The target is a DUF3000 domain-containing protein from Micrococcaceae.

Target sequence: MRLRLGNVNREQQQKPVPQAFRRALEELSRAKVRQELRIAEIPAPLRLAPYALALSGEVEQHSRSLHGQYGQEFAKTPLLEEHHSLATGRFVLLYDPASQDLWNGTFRVVTYIRARMEEDMGQDTMLSSVAWSWFEDALRGRQAGYHSAGGTATRVISESFGQMATDETSVDIELRVSWSPATEDLGAHLSAWADMVCTFAGLPPLPEGVEQLPLRRLS

Starting minibinder: MYLIKVKGTLYRELPDGSKEKIKPVEFSIPANSFDEKDAIAFILLSEDPKEVFNYIVEIEDLEFEEI

Modelled complex:
């Protein structure tokens, strides 16, 4: 998916973008993220703040459903490759000069992460507190200072029945958290969020010295 | 620090301007600062991003309990 210049919203296309928000977008465009995380711009919520940017992220596991090697090649085609998300996430940056009292600042980050857990990890009653610690550790690891954080971590248990039936229960973890950045380097916050999504996806930490790619933007 | 209890309803806006109820929403969040905009964003961010431009969230209750 190609990124397009993400204006704040359609109602604001004719207004100049404040310099503070433009600088924030430039910082985000320079954020370094792991290659496993695919980021795309998505429509921002229009009624939350006069200026907003929303990003989606996805970590995929490329697996092939290769069965029928035993002479059952009829059902296999090149288009039967299966992709499934190890984790998905969303990162929303809000800017509102009128929200100083509510946010203790003019910027707010709101994020959502969902990941499929291994069955035995999904049965761990500490899963939600572990997920919260991953959020905290990611921000600390990028020195993305913040305040006024709040959120939840939720276990989501699903079973399928009927024609879709599998023998396995699926467990997802959902993280919802918002915070006020305490630094102007919003690129560090996006990089921390990218690290969170990768941690939720079960990816090992990068070895030191491994390069990360900057986020590409049209602006 | 507060425990903030959120109740609301998620709607889809139809082309004629009316709205169709999708589901009730309810959650609690510990936070030092949390407002209606945070609550609406949390609800919308868990939905399909291709659909959220049609969505309306009404926050019905936002309770703060100091903890």

All complexes described here are modelled, and the binding outcomes drawn from them are predictions, not measurements.

## Trial 1: N32E

The binder's N32 sits in a loop and has no lasting contact with the target. After N32E, the binder is predicted to bind tighter, and the variant becomes the running best.

E32 only grazes the target's S148 and A149, while the binder's D38 gains a hydrogen bond to target S178. The benefit may be indirect, since the glutamate's own contacts explain little.

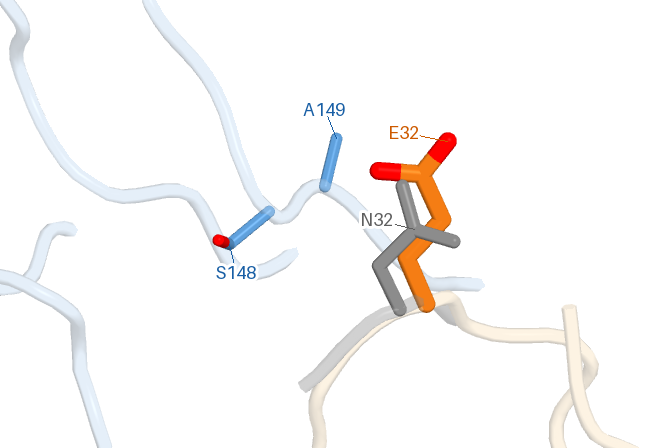
N32E beside target S148 and A149, with the old side chain gray, the new one orange and target residues blue. Here and below, any dashes link polar atoms that lie close in one sampled model; the description keeps to bonds found in a majority of the models.

## Trial 2: D38R+F42Y+L45I

All three positions lie in the binder's helix 1. D38 forms a salt bridge with target R108 and a hydrogen bond with S178. F42 rests on target V110, G151 and R176 through S178, and L45 on target R90, V92 and V110 through Y112. The predicted binding outlook is negative, so the running best stays.

The variant cannot be placed on the target with confidence. An arginine facing target R108 could turn attraction into repulsion, but this trial cannot separate the three edits.

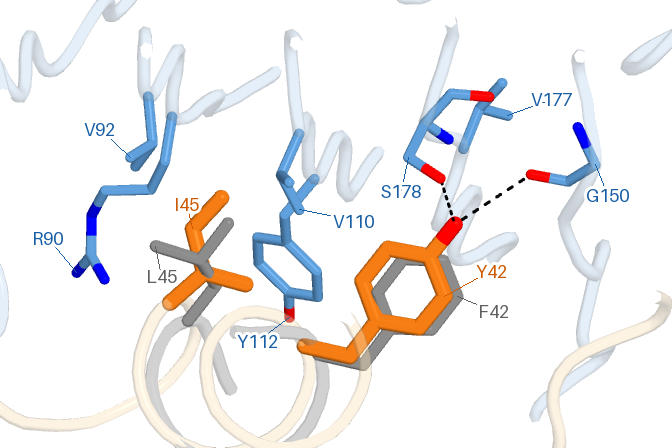
F42Y and L45I among target R90, V92, V110, Y112, V177 and S178.

## Trial 3: K37L

The binder's K37, in helix 1, lies against target L48 and W103, forms a salt bridge with D96 and hydrogen-bonds to S99. The variant is predicted to associate far less readily than the running best and is set aside.

No reliable binding arrangement emerges. Leucine is hydrophobic like lysine's stem but lacks its charged tip, so losing the bonds to target D96 and S99 is a plausible cause.

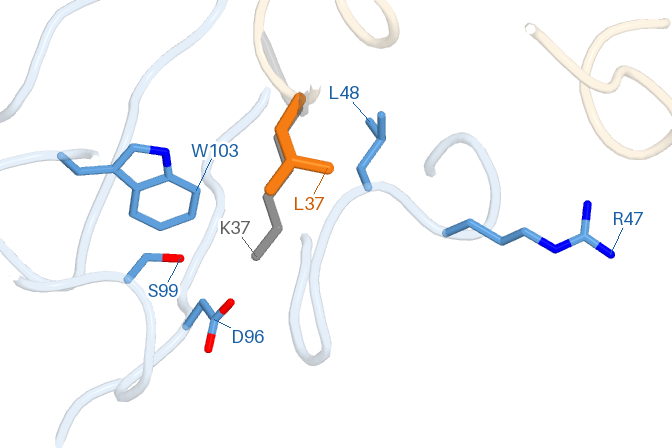
K37L with target R47, L48, D96, S99 and W103.

## Trial 4: F53R

F53, in the binder's helix 2, makes no consistent contact with the target. Against the running best, the F53R variant is predicted to bind much tighter, and the edit is carried forward.

R53 lies along target P43 and L46 and hydrogen-bonds to the backbone of A44. This target loop probably suits a flexible side chain with a polar end: the stem covers nonpolar residues while the tip reaches the backbone.

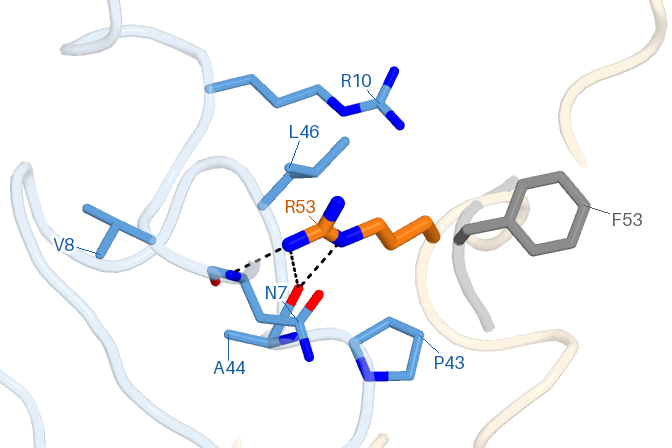
F53R near target R10, P43, A44 and L46.

## Trial 5: L45V

The binder's L45 reaches from helix 1 to target strand residues R90, V92, V110, T111 and Y112. In predicted binding, L45V roughly matches the running best, and it is not kept.

The shorter valine loses target V92 and T111 but holds the other three, adding a backbone hydrogen bond to R90. Binder F42 gains a backbone hydrogen bond to target R176, and binder P49 meets target I42. These gains may offset the lost packing.

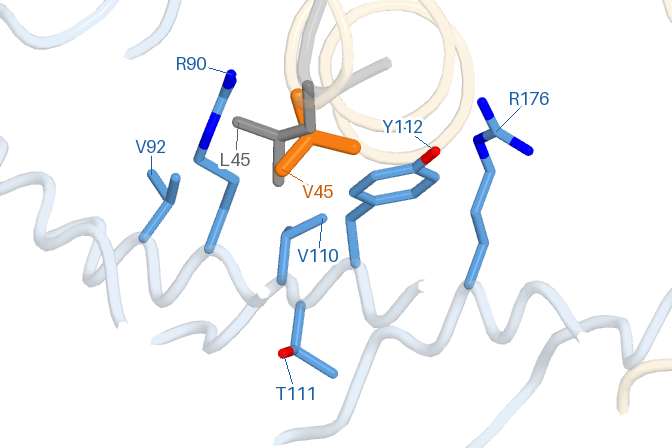
L45V among target R90, V92, V110, T111, Y112 and R176.

## Trial 6: R53Y

From helix 2, the binder's R53 touches target P43 and L46 and bonds to the A44 backbone. The R53Y variant is expected to bind far less avidly than the running best, so arginine stays.

Tyrosine, like the original phenylalanine, finds no stable contact. A polar group alone is apparently not enough, perhaps because a rigid ring cannot follow the target loop.

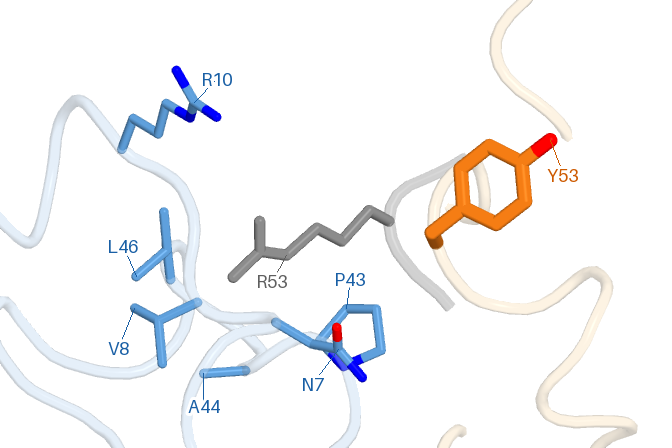
R53Y near target R10, P43, A44 and L46.

## Trial 7: F42Y

The binder's F42, in helix 1, sits against target V110, G151, R176, V177 and S178. After F42Y, the binder is predicted to bind much more loosely, and the edit is dropped.

Y42 hydrogen-bonds to target T152 but keeps only R176 of the former partners. Binder P49 picks up target I42, while binder K37 loses a hydrogen bond to the target's L48 backbone. The added hydroxyl probably displaces the ring, costing more in packing than the new bond repays.

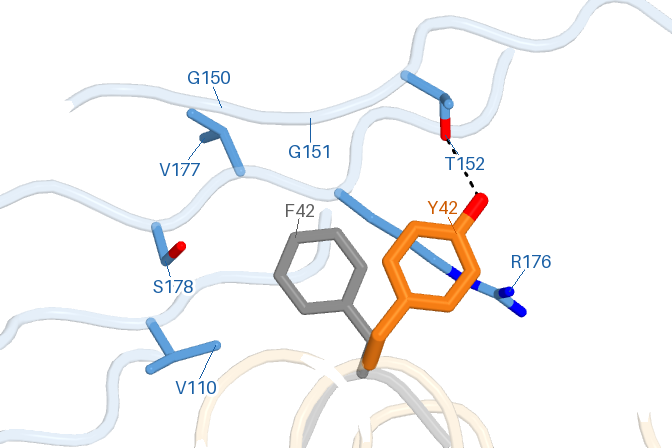
F42Y with target V110, G151, T152, R176, V177 and S178.

## Trial 8: F42L

Leucine now replaces the same binder ring, which spans target V110, G151 and R176 through S178. The computed binding outlook is strongly negative, and F42 remains.

L42 reaches only target V110 and R176. Again binder P49 gains target I42 and binder K37 loses its bond to target L48. Taken with the tyrosine result, this suggests a site selective for shape: leucine fills too little of it, and tyrosine's hydroxyl fits poorly.

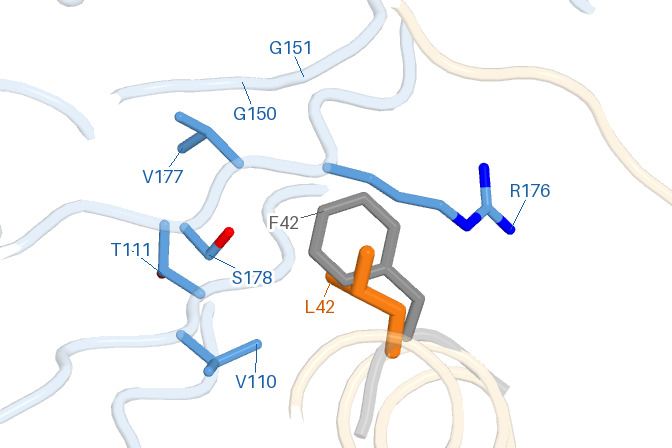
F42L with target V110, G151, R176, V177 and S178.

## Trial 9: K37L

This helix 1 edit returns on a binder that now carries R53. Here K37 touches target L48, hydrogen-bonds to its backbone and to S99, and pairs with D96. The variant is modelled as associating far less readily than the running best, so lysine is retained.

L37 keeps the nonpolar contact with target L48 and none of the polar ones. That supports the inference that lysine's charged amino group is what matters most here.

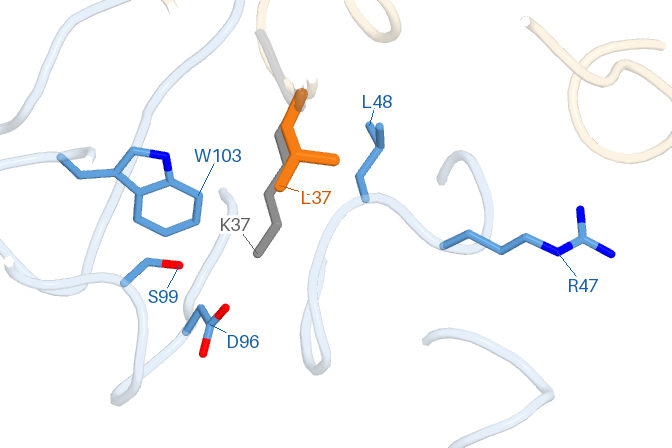
K37L beside target L48, D96, S99 and W103.

## Trial 10: S33W

The binder's loop residue S33 hydrogen-bonds to the backbone of target L102 and, through its own backbone, to target R108. The S33W variant and the running best are predicted to bind about equally, and serine stays.

W33 keeps the R108 bond and leans on target L102 and S148, while binder E32 gains packing and a hydrogen bond with S148. These additions may simply balance the lost bond to L102. More contact need not improve a design.

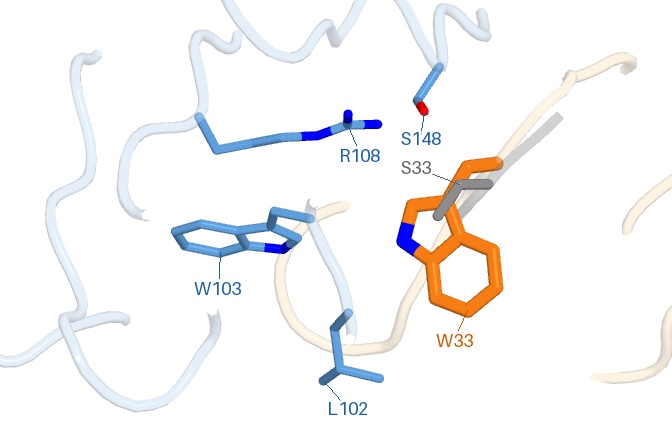
S33W near target L102, W103, R108 and S148.

## Trial 11: E13Y+I40Y+Y55E

The binder's E13, in strand 1, forms a salt bridge with target R47, which binder Y55 in strand 3 only brushes. Binder I40, in helix 1, rests on target L48. In predicted binding, this set falls far short of the running best and is discarded.

The variant has no dependable placement, so its contacts are unknown. Losing the salt bridge or crowding target L48 could each hurt, but no single edit can be blamed.

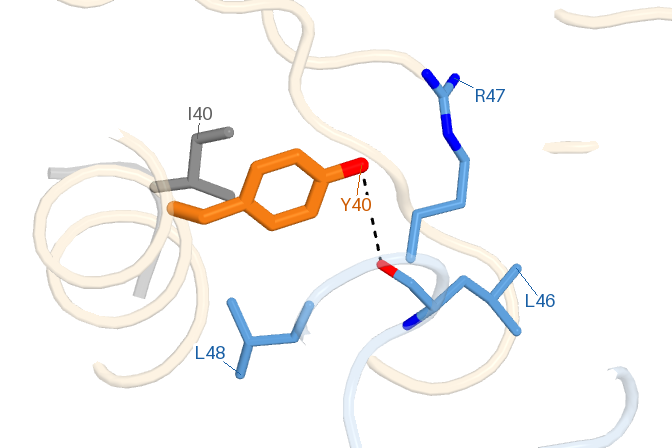
I40Y beside target L46, R47 and L48.

## Trial 12: P30L+A41G+R53Q

The binder's P30, in strand 2, shares a backbone-to-backbone hydrogen bond with target G151. Its A41 in helix 1 touches target V110, and its R53 in helix 2 holds target P43, A44 and L46. The variant is expected to bind more avidly than the running best, and all three edits are carried forward.

L30 keeps the backbone bond, G41 just skims target L48 and V110, and Q53 preserves arginine's contacts. Binder S28 gains a backbone hydrogen bond to target T152. Removing proline might let strand 2 pair more comfortably with the target, though the credit cannot be divided. Glutamine does suggest that position 53 can work without a positive charge.

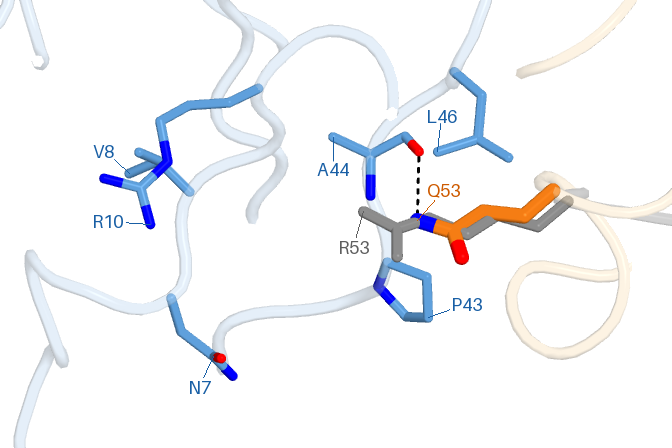
R53Q near target R10, P43, A44 and L46.

## Trial 13: L30K+F42L+Y55Q

In the binder, L30 in strand 2 pairs with the backbone of target G151, F42 in helix 1 covers target V110, G151 and R176 through S178, and Y55 in strand 3 grazes target R47. After these edits, the binder is predicted to bind more loosely, and none is kept.

K30 and Q55 retain their predecessors' contacts, but L42 loses target G151, S178 and a backbone bond to R176. Binder E32, S33 and D35 also lose contacts with target A149, S148 and W103, respectively. F42L is the likeliest cause, given its effect alone in trial 8.

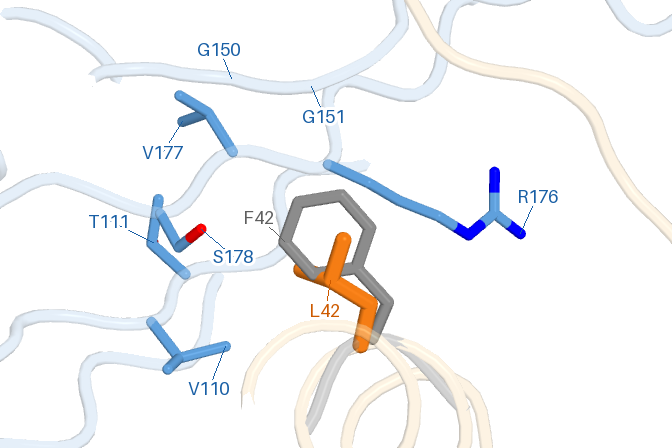
F42L among target V110, G151, R176, V177 and S178.

## Trial 14: F27M

The binder's F27, in strand 2, has no persistent partner on the target. The predicted binding outlook for F27M is positive, and the variant becomes the running best.

M27 settles against target R176, probably because a flexible chain can reach where the ring does not. Binder S46 and P49 gain contacts with target Y112 and I42, respectively, while binder V52 loses target P43.

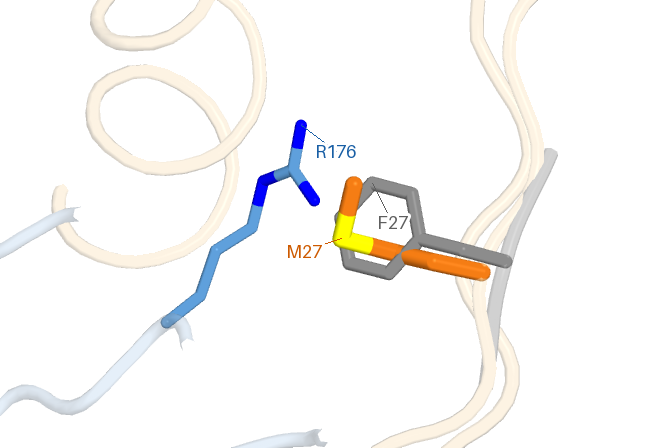
F27M beside target R176.

## Trial 15: M27Y

The binder's M27 leans from strand 2 onto target R176. The M27Y variant is predicted to associate less readily than the running best, so methionine stays.

Y27 makes no lasting contact, although binder V52 regains target P43. Neither aromatic residue tried here engages R176, which suggests that flexibility matters more than bulk.

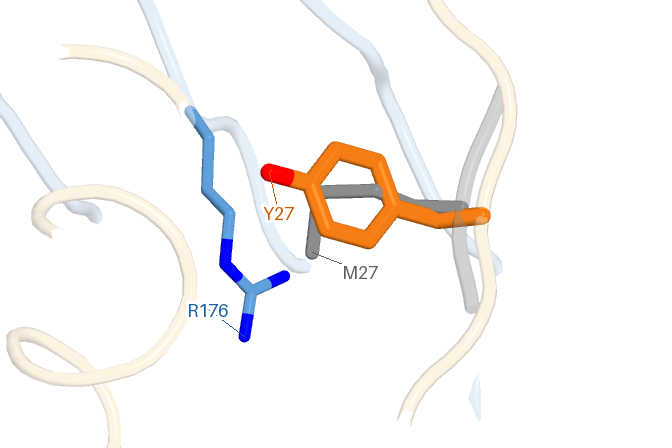
M27Y beside target R176.

## Trial 16: L45V

The binder's L45, in helix 1, still covers target R90, V92 and V110 through Y112, but the running best has acquired F27M+P30L+A41G+R53Q since trial 5. Against it, the L45V variant is predicted to bind much more weakly, and leucine stays.

The binder docks differently, with V45 against target G150. One possibility is that, with A41 already trimmed to glycine, helix 1 cannot spare more packing near target V110, though no variant isolates this. An edit tolerated in one sequence can be costly in another.

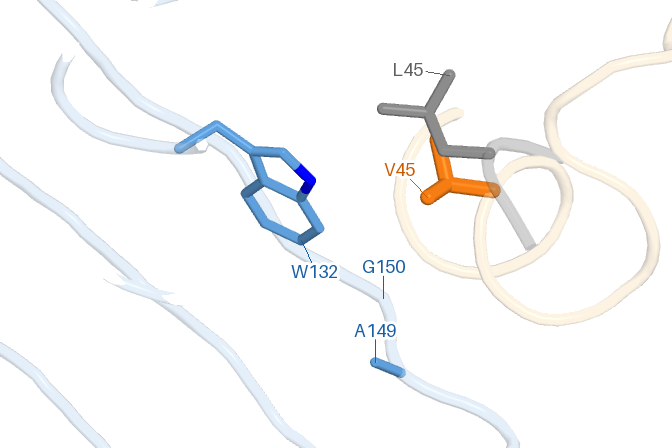
L45V with the old binder laid onto the new pose, near target W132, A149 and G150.

## The overall best design

The best design comes from trial 14. It differs from the start by F27M+P30L+N32E+A41G+F53Q and is predicted to bind far better, with a confidently modelled interface.

Final sequence: MYLIKVKGTLYRELPDGSKEKIKPVEMSILAESFDEKDAIGFILLSEDPKEVQNYIVEIEDLEFEEI

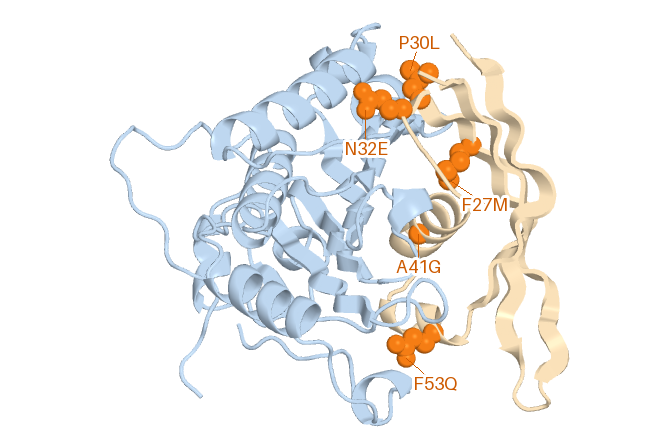
The whole final complex, with the target pale blue, the binder pale orange and side chains that differ from the start as orange spheres.

## What this target wants

The predictions favor an interface built on the binder's helix 1. It needs phenylalanine at 42 and, most dependably, leucine at 45 to cover the target's strands around V110, along with lysine at 37 to bond with target D96, S99 and the L48 backbone. The best design also keeps salt bridges from binder D38 to target R108 and binder E13 to target R47, though neither position is tested alone.

Around this core, the predictions favor flexible side chains: methionine at 27 against target R176, and arginine or glutamine at 53 along the target loop from P43 to L46. In the final complex, Q53 also hydrogen-bonds to target R10. Binder residues 28, 30 and 32 hold target T152, G151 and A149 through their own backbones, with glutamate preferred to asparagine at 32. L30 and G41 are supported only as a set with Q53.

The changes to avoid in the binder are aromatic rings at 27 or 53, tyrosine or leucine at 42, and loss of the charged tip at 37. Shortening L45 is risky, because its predicted cost depends on the rest of the sequence.